Designing an antibody against an acyl carrier protein

The target is an acyl carrier protein from Paracoccaceae, or possibly one domain of it: MPEVEHTLRNLTAKILSVESDRISREASFAEGLGIDSLDSVELQMAYEEAFEIEITDSDAGRLVTFGQAVDHVRSLLAAQGPSSPEGEERTAA

The starting antibody Fv, with heavy (H:) and light (L:) chains each numbered sequentially and target residues left unprefixed, is: VH: EVQLVESGAEVKKPGSSVKVSCMASGGSFDKYIFSWVRQAPGQGLEWMGGIIRSKNLTNYAQKFQGRVTITADASTSTVYMELSSLRSEDTAVYYCARYRIRFTEFSVIPTEVVWGQGTTVTVSS VL: QSALTQPASLSGSPGQSITISCSGSSSDIGGFYGVSWYQQHPGKAPKLIIYDDSKRPSGVSDRLSGSKSGTTASLTISGLQAEDEADYYCSSHESILNFVFGGGTKLTVL

Co-folded model of the target and the binder:
Amino acid sequence: MPEVEHTLRNLTAKILSVESDRISREASFAEGLGIDSLDSVELQMAYEEAFEIEITDSDAGRLVTFGQAVDHVRSLLAAQGPSSPEGEERTAA
Amino acid sequence: EVQLVESGAEVKKPGSSVKVSCMASGGSFDKYIFSWVRQAPGQGLEWMGGIIRSKNLTNYAQKFQGRVTITADASTSTVYMELSSLRSEDTAVYYCARYRIRFTEFSVIPTEVVWGQGTTVTVSS
Amino acid sequence: QSALTQPASLSGSPGQSITISCSGSSSDIGGFYGVSWYQQHPGKAPKLIIYDDSKRPSGVSDRLSGSKSGTTASLTISGLQAEDEADYYCSSHESILNFVFGGGTKLTVL
């Protein structure tokens, strides 16, 4: 299983075009990393796809720092139970 | 089978507005991103804007900012594009397109791409 | 001016191979978003023929192939046939809700 924090940091760095070392657990998305609402939606969707989870808009609005996002994803995965991220599509179309 | 069915052709006067609809059949409407793309006669494809209804997010190309409005109605599985203050250069075929986005370690990939048939809008006096 | 640059027209004879180039900035082509290619016959909606630089959707001929090197993407059509006569567009995303299209290439099969 890929480590959650490492995977999320890598996605965040790539989407925002910033160095990974700027993305500490304490880094705030708005003030520290300077994201806007489009960036926020893009990150949310990337996190959801990477772990086949759903982050509600209400919960997303409360995730101020990168560390909070990591902890939330871990919480969702723990509630979901063990499965391979590759083994399940979140949506059928 | 998924299809996007657009509303019929329109003839408009300069200065008026047009509202084109795009009805999606099949699948989960809220799982998709919808875009509007136009093509003037003899010209290339031009992205106008898009919507992610489930995230209450719209974005528009700078060229159309202030004149275009994109909305969606999940209960009817329909996306709308309204273009105001029409000019003759707005004469074009207007397409809607629907897709999902997948994120991999290396790239961002549009999948399940479907296009509407196009709506011809003619602006003339 | 389009952010992605394609030749306006190309021609080839039946059976030949042709390559259509698409050049852009590092953020448009060299970045995280994959390049897509669309084929458009007259009077028809565009059809996706290549995604993620080189992948073909189901039902697209293996005569069509895509590649990317640096900030240039390429579409190659081998064994040209009359039905390949169409307009071809490259595209990329600048974000999940911001598309960029090339200016298009009109391919004529002589």

All structures and binding effects here are computed, not measured.

1. Q: What follows from I to R at position H:33, E to D at H:112 and Y to F at L:33? A: Predicted affinity is far lower, so the starting design stays the current lead. The mutant has no reliable pose. Phenylalanine lacks the hydroxyl that L:Y33 uses to hydrogen-bond to target E42, and arginine puts a charge near the hydrophobic M45; either might contribute.

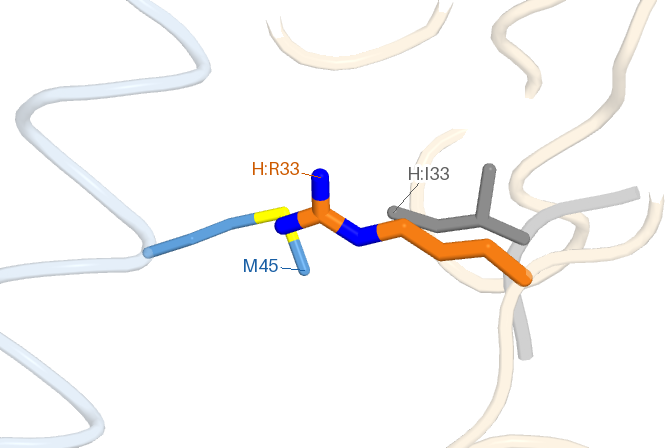
I to R at H:33 beside M45, with the old side chain gray, the new one orange and target residues blue. The close-ups each come from a single predicted structure, whose polar contacts are dashed; a bond that most other predictions lack is treated as absent in the text.

2. Q: What about R to H at H:100, F to Y at H:103 and L to E at L:97? A: These mutations are expected to reduce affinity and are dropped. Placement on the target becomes uncertain. L:L97, in CDR-L3, rests against L38 in the current lead, and a carboxylate plausibly suits that greasy neighbour poorly.

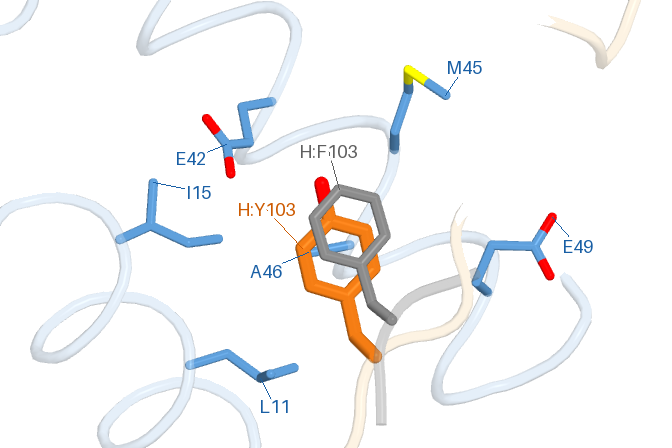
F to Y at H:103, with I15, E42, M45, A46 and E49.

3. Q: How do L to F at H:57, S to T at L:95 and I to Y at L:96 fare? A: Predicted binding is about unchanged, and the current lead stands. H:F57 still covers L38 and V41, while L:T95 and the L:Y96 backbone add hydrogen bonds to E42. H:F103 loses its packing on E42 and M45, perhaps cancelling those gains.

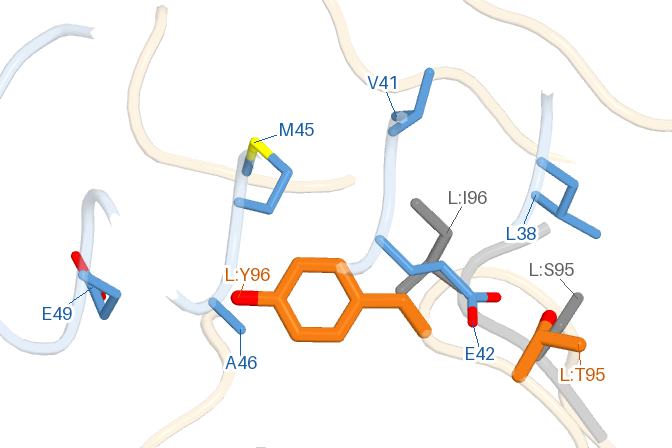
I to Y at L:96 and S to T at L:95, with L38, V41, E42 and M45.

4. Q: What comes of Y to L at H:32, F to Y at H:103 and Y to W at L:33? A: Predicted affinity hardly moves, so none is kept. H:32 makes no lasting contact either way. H:Y103 retains E42, M45 and A46 but leaves I15 and E49, and L:W33 gives up the E42 hydrogen bond. A new H:K31 salt bridge to E48 may help compensate.

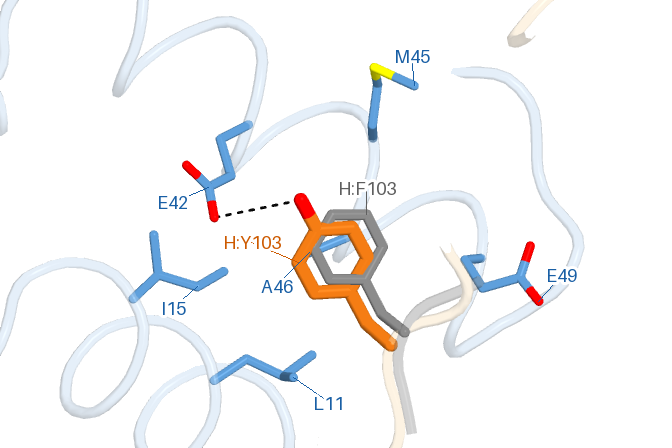
F to Y at H:103, with I15, E42, M45, A46 and E49.

5. Q: And I to L at H:52, F to Y at H:103 and F to P at L:32? A: Predicted binding is greatly improved, making this the current lead. H:L52 settles against M45, and L:P32 keeps K14 while releasing I15. In CDR-H3, H:Y103 packs on I15, E42 and A46, hydrogen-bonds to E42 and forms a backbone hydrogen bond with E49. H:E105 also reaches T7 and N10. Tyrosine's hydroxyl suits a carboxylate, but the same mutation brought no gain in mutants 2 and 4, so context probably matters.

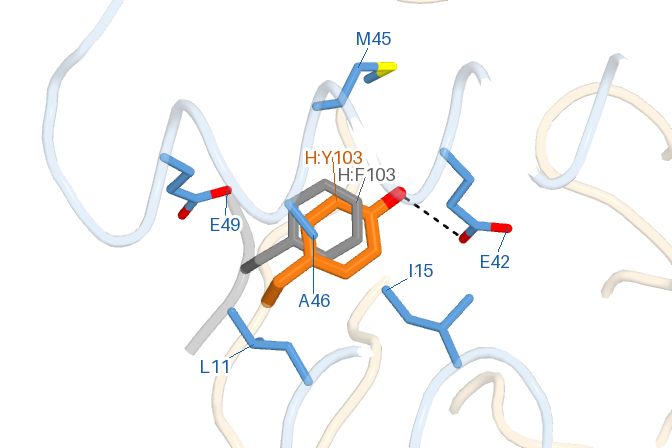
F to Y at H:103, with L11, I15, E42, A46 and E49.

6. Q: What happens with Y to N at H:103, E to L at H:105 and F to N at H:106? A: Predicted affinity falls sharply, and the mutant is discarded. H:N103 keeps A46 and E49 but loses I15 and E42, probably because it is too short. H:L105 trades hydrogen bonds to T7 and N10 for packing on L11. H:106 only grazes K14, before and after.

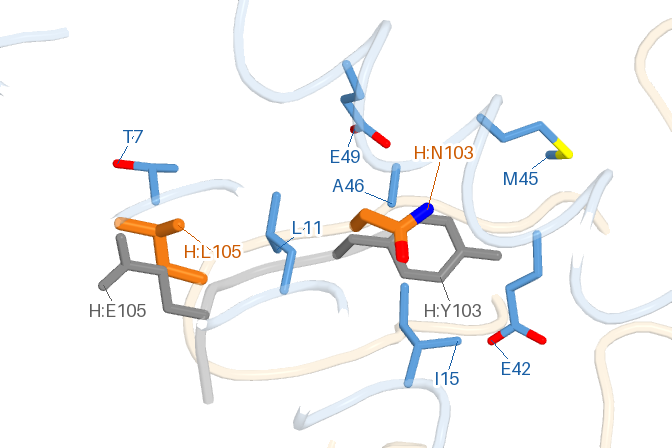
Y to N at H:103 and E to L at H:105, with T7, L11, I15 and E42.

7. Q: How about S to N at H:107, V to A at H:113 and I to M at L:96? A: The mutant is superior by the score and becomes the current lead. The heavy-chain positions have little or no target contact. Long, flexible L:M96 keeps E42 and M45 and extends to L38, which H:L57 releases. That reach may explain the gain, though it is not tested alone.

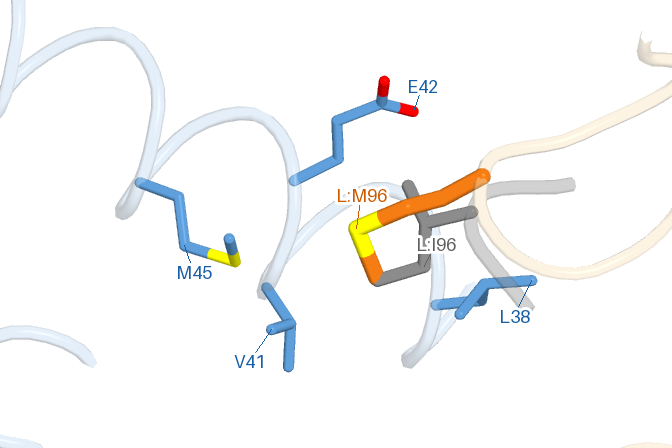
I to M at L:96, with L38, V41, E42 and M45.

8. Q: What do L to V at H:57, F to D at H:106, V to K at H:108 and M to Y at L:96 do? A: Predicted binding is reduced, so all are dropped. H:V57 retains V41, H:D106 trades N10 packing for a backbone hydrogen bond with K14, H:K108 pairs with E42, and L:Y96 adds V41. However, the antibody shifts, breaking the salt bridges from H:K55 to D57 and H:R102 to E49. Added contacts need not pay for disturbed ones.

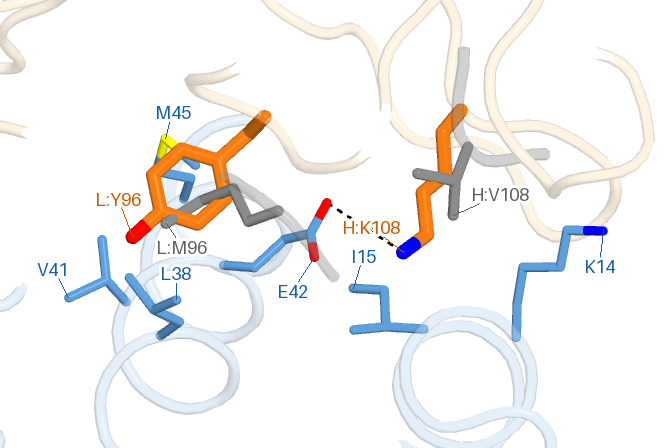
M to Y at L:96 and V to K at H:108, with I15, L38, V41, E42 and M45.

9. Q: What results from F to S at H:29, E to P at H:105, V to I at H:108 and E to L at L:94? A: Predicted affinity is higher, and this mutant takes over as the current lead. H:P105 exchanges T7 and N10 for nonpolar contact with P2 and A50, and may stiffen CDR-H3. The larger H:I108 now lies against K14 and I15. H:R100 gains a salt bridge to E49, while H:Y103 swaps I15 for M45. H:29 and L:94 make no steady contact.

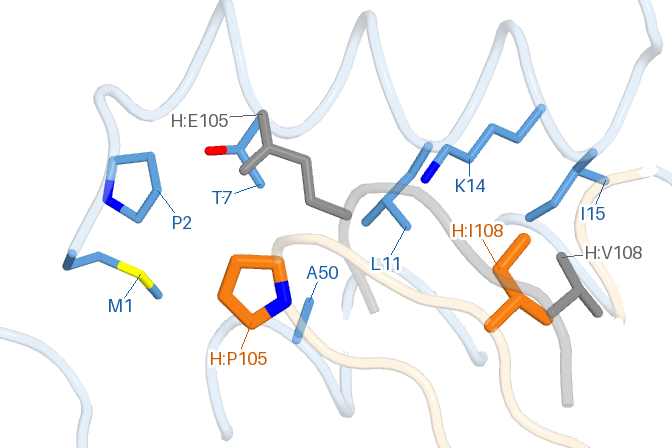
E to P at H:105 and V to I at H:108, with P2, K14, I15 and A50.

10. Q: What is the effect of T to D at H:104, F to P at H:106 and Y to S at L:33? A: They are expected to reduce affinity strongly and are not kept. H:D104 loses a faint contact with L11 and A50, and H:P106 leaves P2. Serine at L:33 keeps a hydroxyl but seems too short to reach E42. The H:R102 bridge to E49 also disappears.

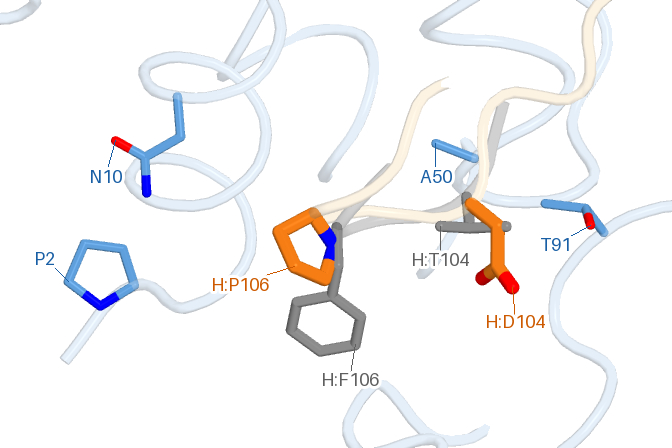
F to P at H:106 and T to D at H:104, with P2, N10 and A50.

11. Q: How do I to L at H:101, Y to F at H:103, P to Q at L:32 and S to Q at L:95 compare? A: The mutant is far inferior by the score and is set aside. H:L101 remains marginal. The glutamines add hydrogen bonds, L:Q32 to the I15 backbone and L:Q95 to D36 and D39. But H:F103 cannot hydrogen-bond to E42, the pose moves, H:L52 leaves M45 and H:R100 loses E49. These losses apparently dominate.

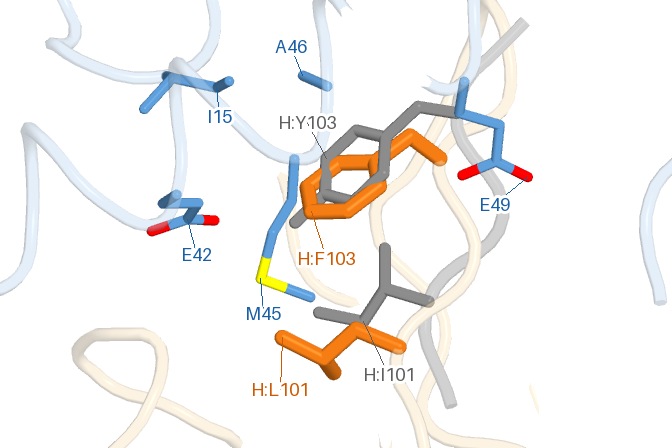
Y to F at H:103 and I to L at H:101, with I15, E42, M45 and E49.

12. Q: What about P to V at H:110, D to N at L:28 and H to A at L:93? A: Predicted binding is essentially unchanged, and the current lead remains. None of these positions steadily touches the target. H:I108 slips off K14 and I15 at no evident cost.

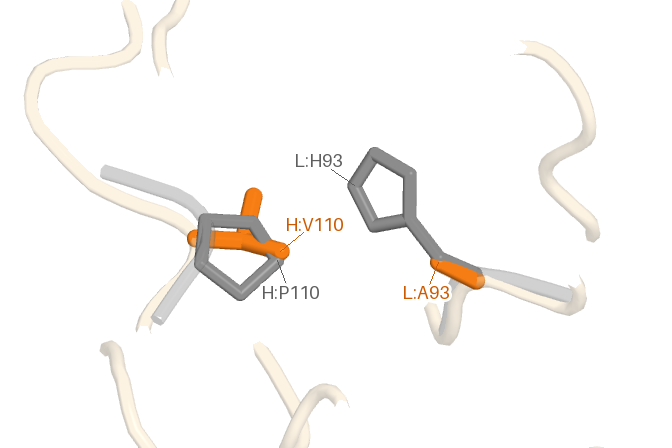
P to V at H:110 and H to A at L:93, with no target residue near enough to show.

13. Q: And I to P at H:33, P to V at H:110 and D to N at L:28? A: Predicted affinity stays level, so nothing carries forward. Again, no mutated residue holds a target contact. H:Y103 gains a backbone hydrogen bond with E49, while H:F106 and H:I108 lose contacts with K14, possibly an even trade.

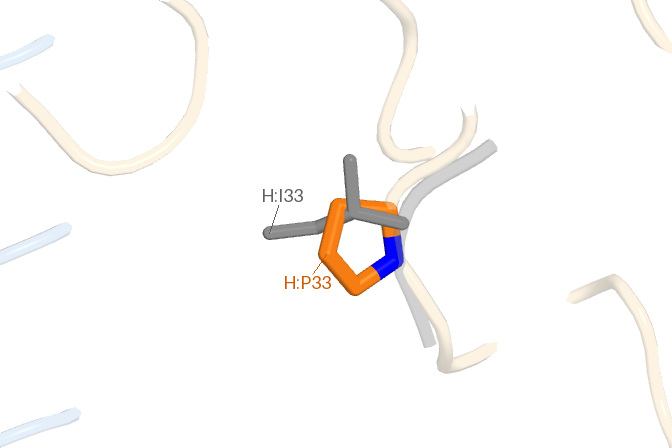
I to P at H:33, with no target residue close by.

14. Q: What follows from K to Y at H:55, F to D at H:106 and M to F at L:96? A: Predicted binding is much the same, leaving the current lead in place. In CDR-H2, H:Y55 replaces the D57 salt bridge with an E48 hydrogen bond and wider packing on V41, Q44 and M45. H:D106 leaves P2 but keeps its backbone bond with K14. L:F96 covers the same residues as methionine, without the backbone bond to E42.

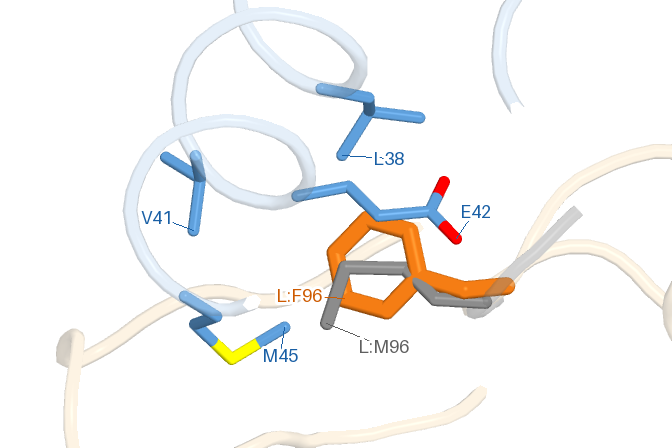
M to F at L:96, with L38, V41, E42 and M45.

15. Q: What comes of L to S at H:52, K to L at H:55, R to K at H:102 and M to L at L:96? A: Predicted affinity is much lower, and the mutant is rejected. No dependable pose emerges. Serine removes the bulk that meets M45, H:L55 cannot pair with D57, and lysine may hold E49 less well than arginine. Their shares cannot be separated.

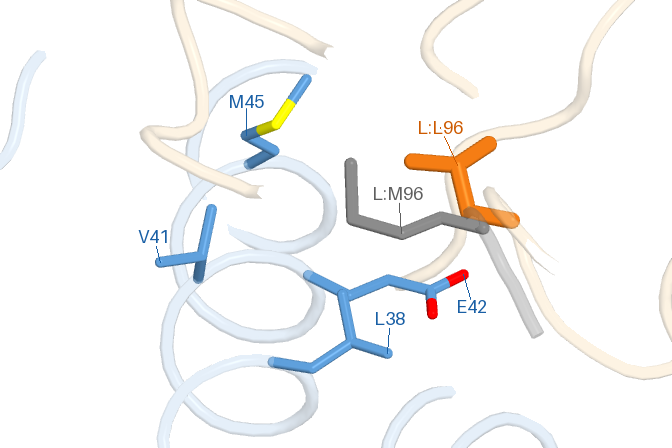
M to L at L:96, overlaid on the earlier pose, with L38, V41, E42 and M45.

16. Q: How do K to Y at H:55, T to Y at H:104, Y to L at L:33 and L to W at L:97 fare? A: Predicted binding is severely reduced, so none is adopted. The pose is uncertain. Since mutant 14 tolerates H:Y55, suspicion falls on losing the L:33 hydroxyl at E42, or on crowding by H:Y104 near L11 and A50 or L:W97 near L38.

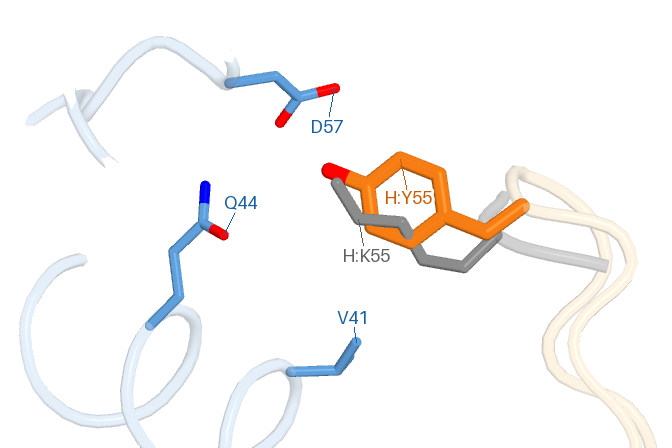
K to Y at H:55, overlaid on the earlier pose, with V41, Q44 and D57.

17. Q: What happens with R to K at H:100, Y to A at H:103 and Y to E at L:33? A: The mutant is expected to reduce affinity greatly, and the current lead holds. It cannot be placed confidently. Both tyrosines that grip E42 are gone, L:E33 probably repels that glutamate, and H:K100 alters a partner of E49.

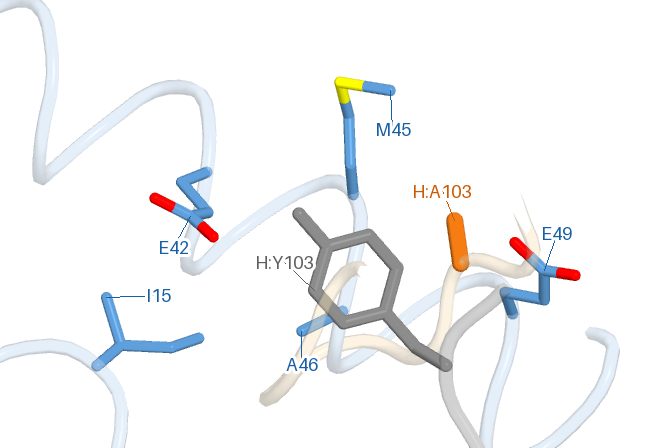
Y to A at H:103, overlaid on the earlier pose, with I15, E42, M45, A46 and E49.

The best design is mutant 9, which also carries the mutations of mutants 5 and 7. Its predicted affinity is far higher than at the start, and its interface is confidently modelled: VH: EVQLVESGAEVKKPGSSVKVSCMASGGSSDKYIFSWVRQAPGQGLEWMGGILRSKNLTNYAQKFQGRVTITADASTSTVYMELSSLRSEDTAVYYCARYRIRYTPFNIIPTEAVWGQGTTVTVSS VL: QSALTQPASLSGSPGQSITISCSGSSSDIGGPYGVSWYQQHPGKAPKLIIYDDSKRPSGVSDRLSGSKSGTTASLTISGLQAEDEADYYCSSHLSMLNFVFGGGTKLTVL

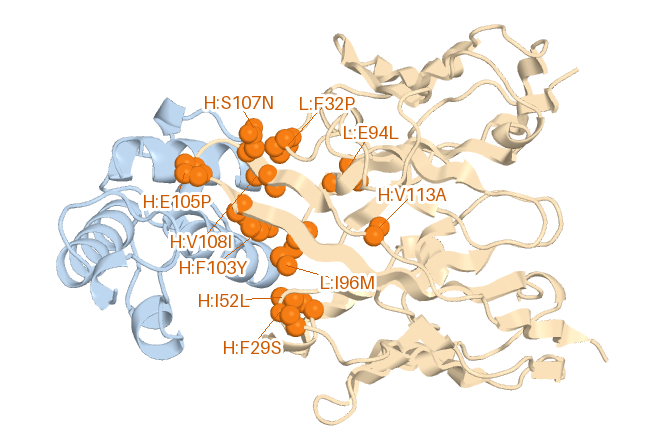
The final complex, target pale blue and antibody pale orange, with side chains that differ from the start as orange spheres.

The predictions favor a binder centred on the target helix running from L38 to E49. Tyrosines at H:103 and L:33 offer E42 both rings and hydroxyls. Nonpolar residues at H:52, H:57, L:96 and L:97 cover L38, V41 and M45, with methionine, or comparably phenylalanine, at L:96. Arginines at H:100 and H:102 pair with E49, and lysine at H:55 meets D57, though tyrosine can serve there. At the edge, prolines at H:105 and L:32 and isoleucine at H:108 suit P2, A50, K14 and I15.

The predictions argue against small side chains at H:103 or L:33, acidic ones facing E42 or L38, and extra polar contacts that displace the pose. Because every mutant combines mutations, these preferences remain inferences.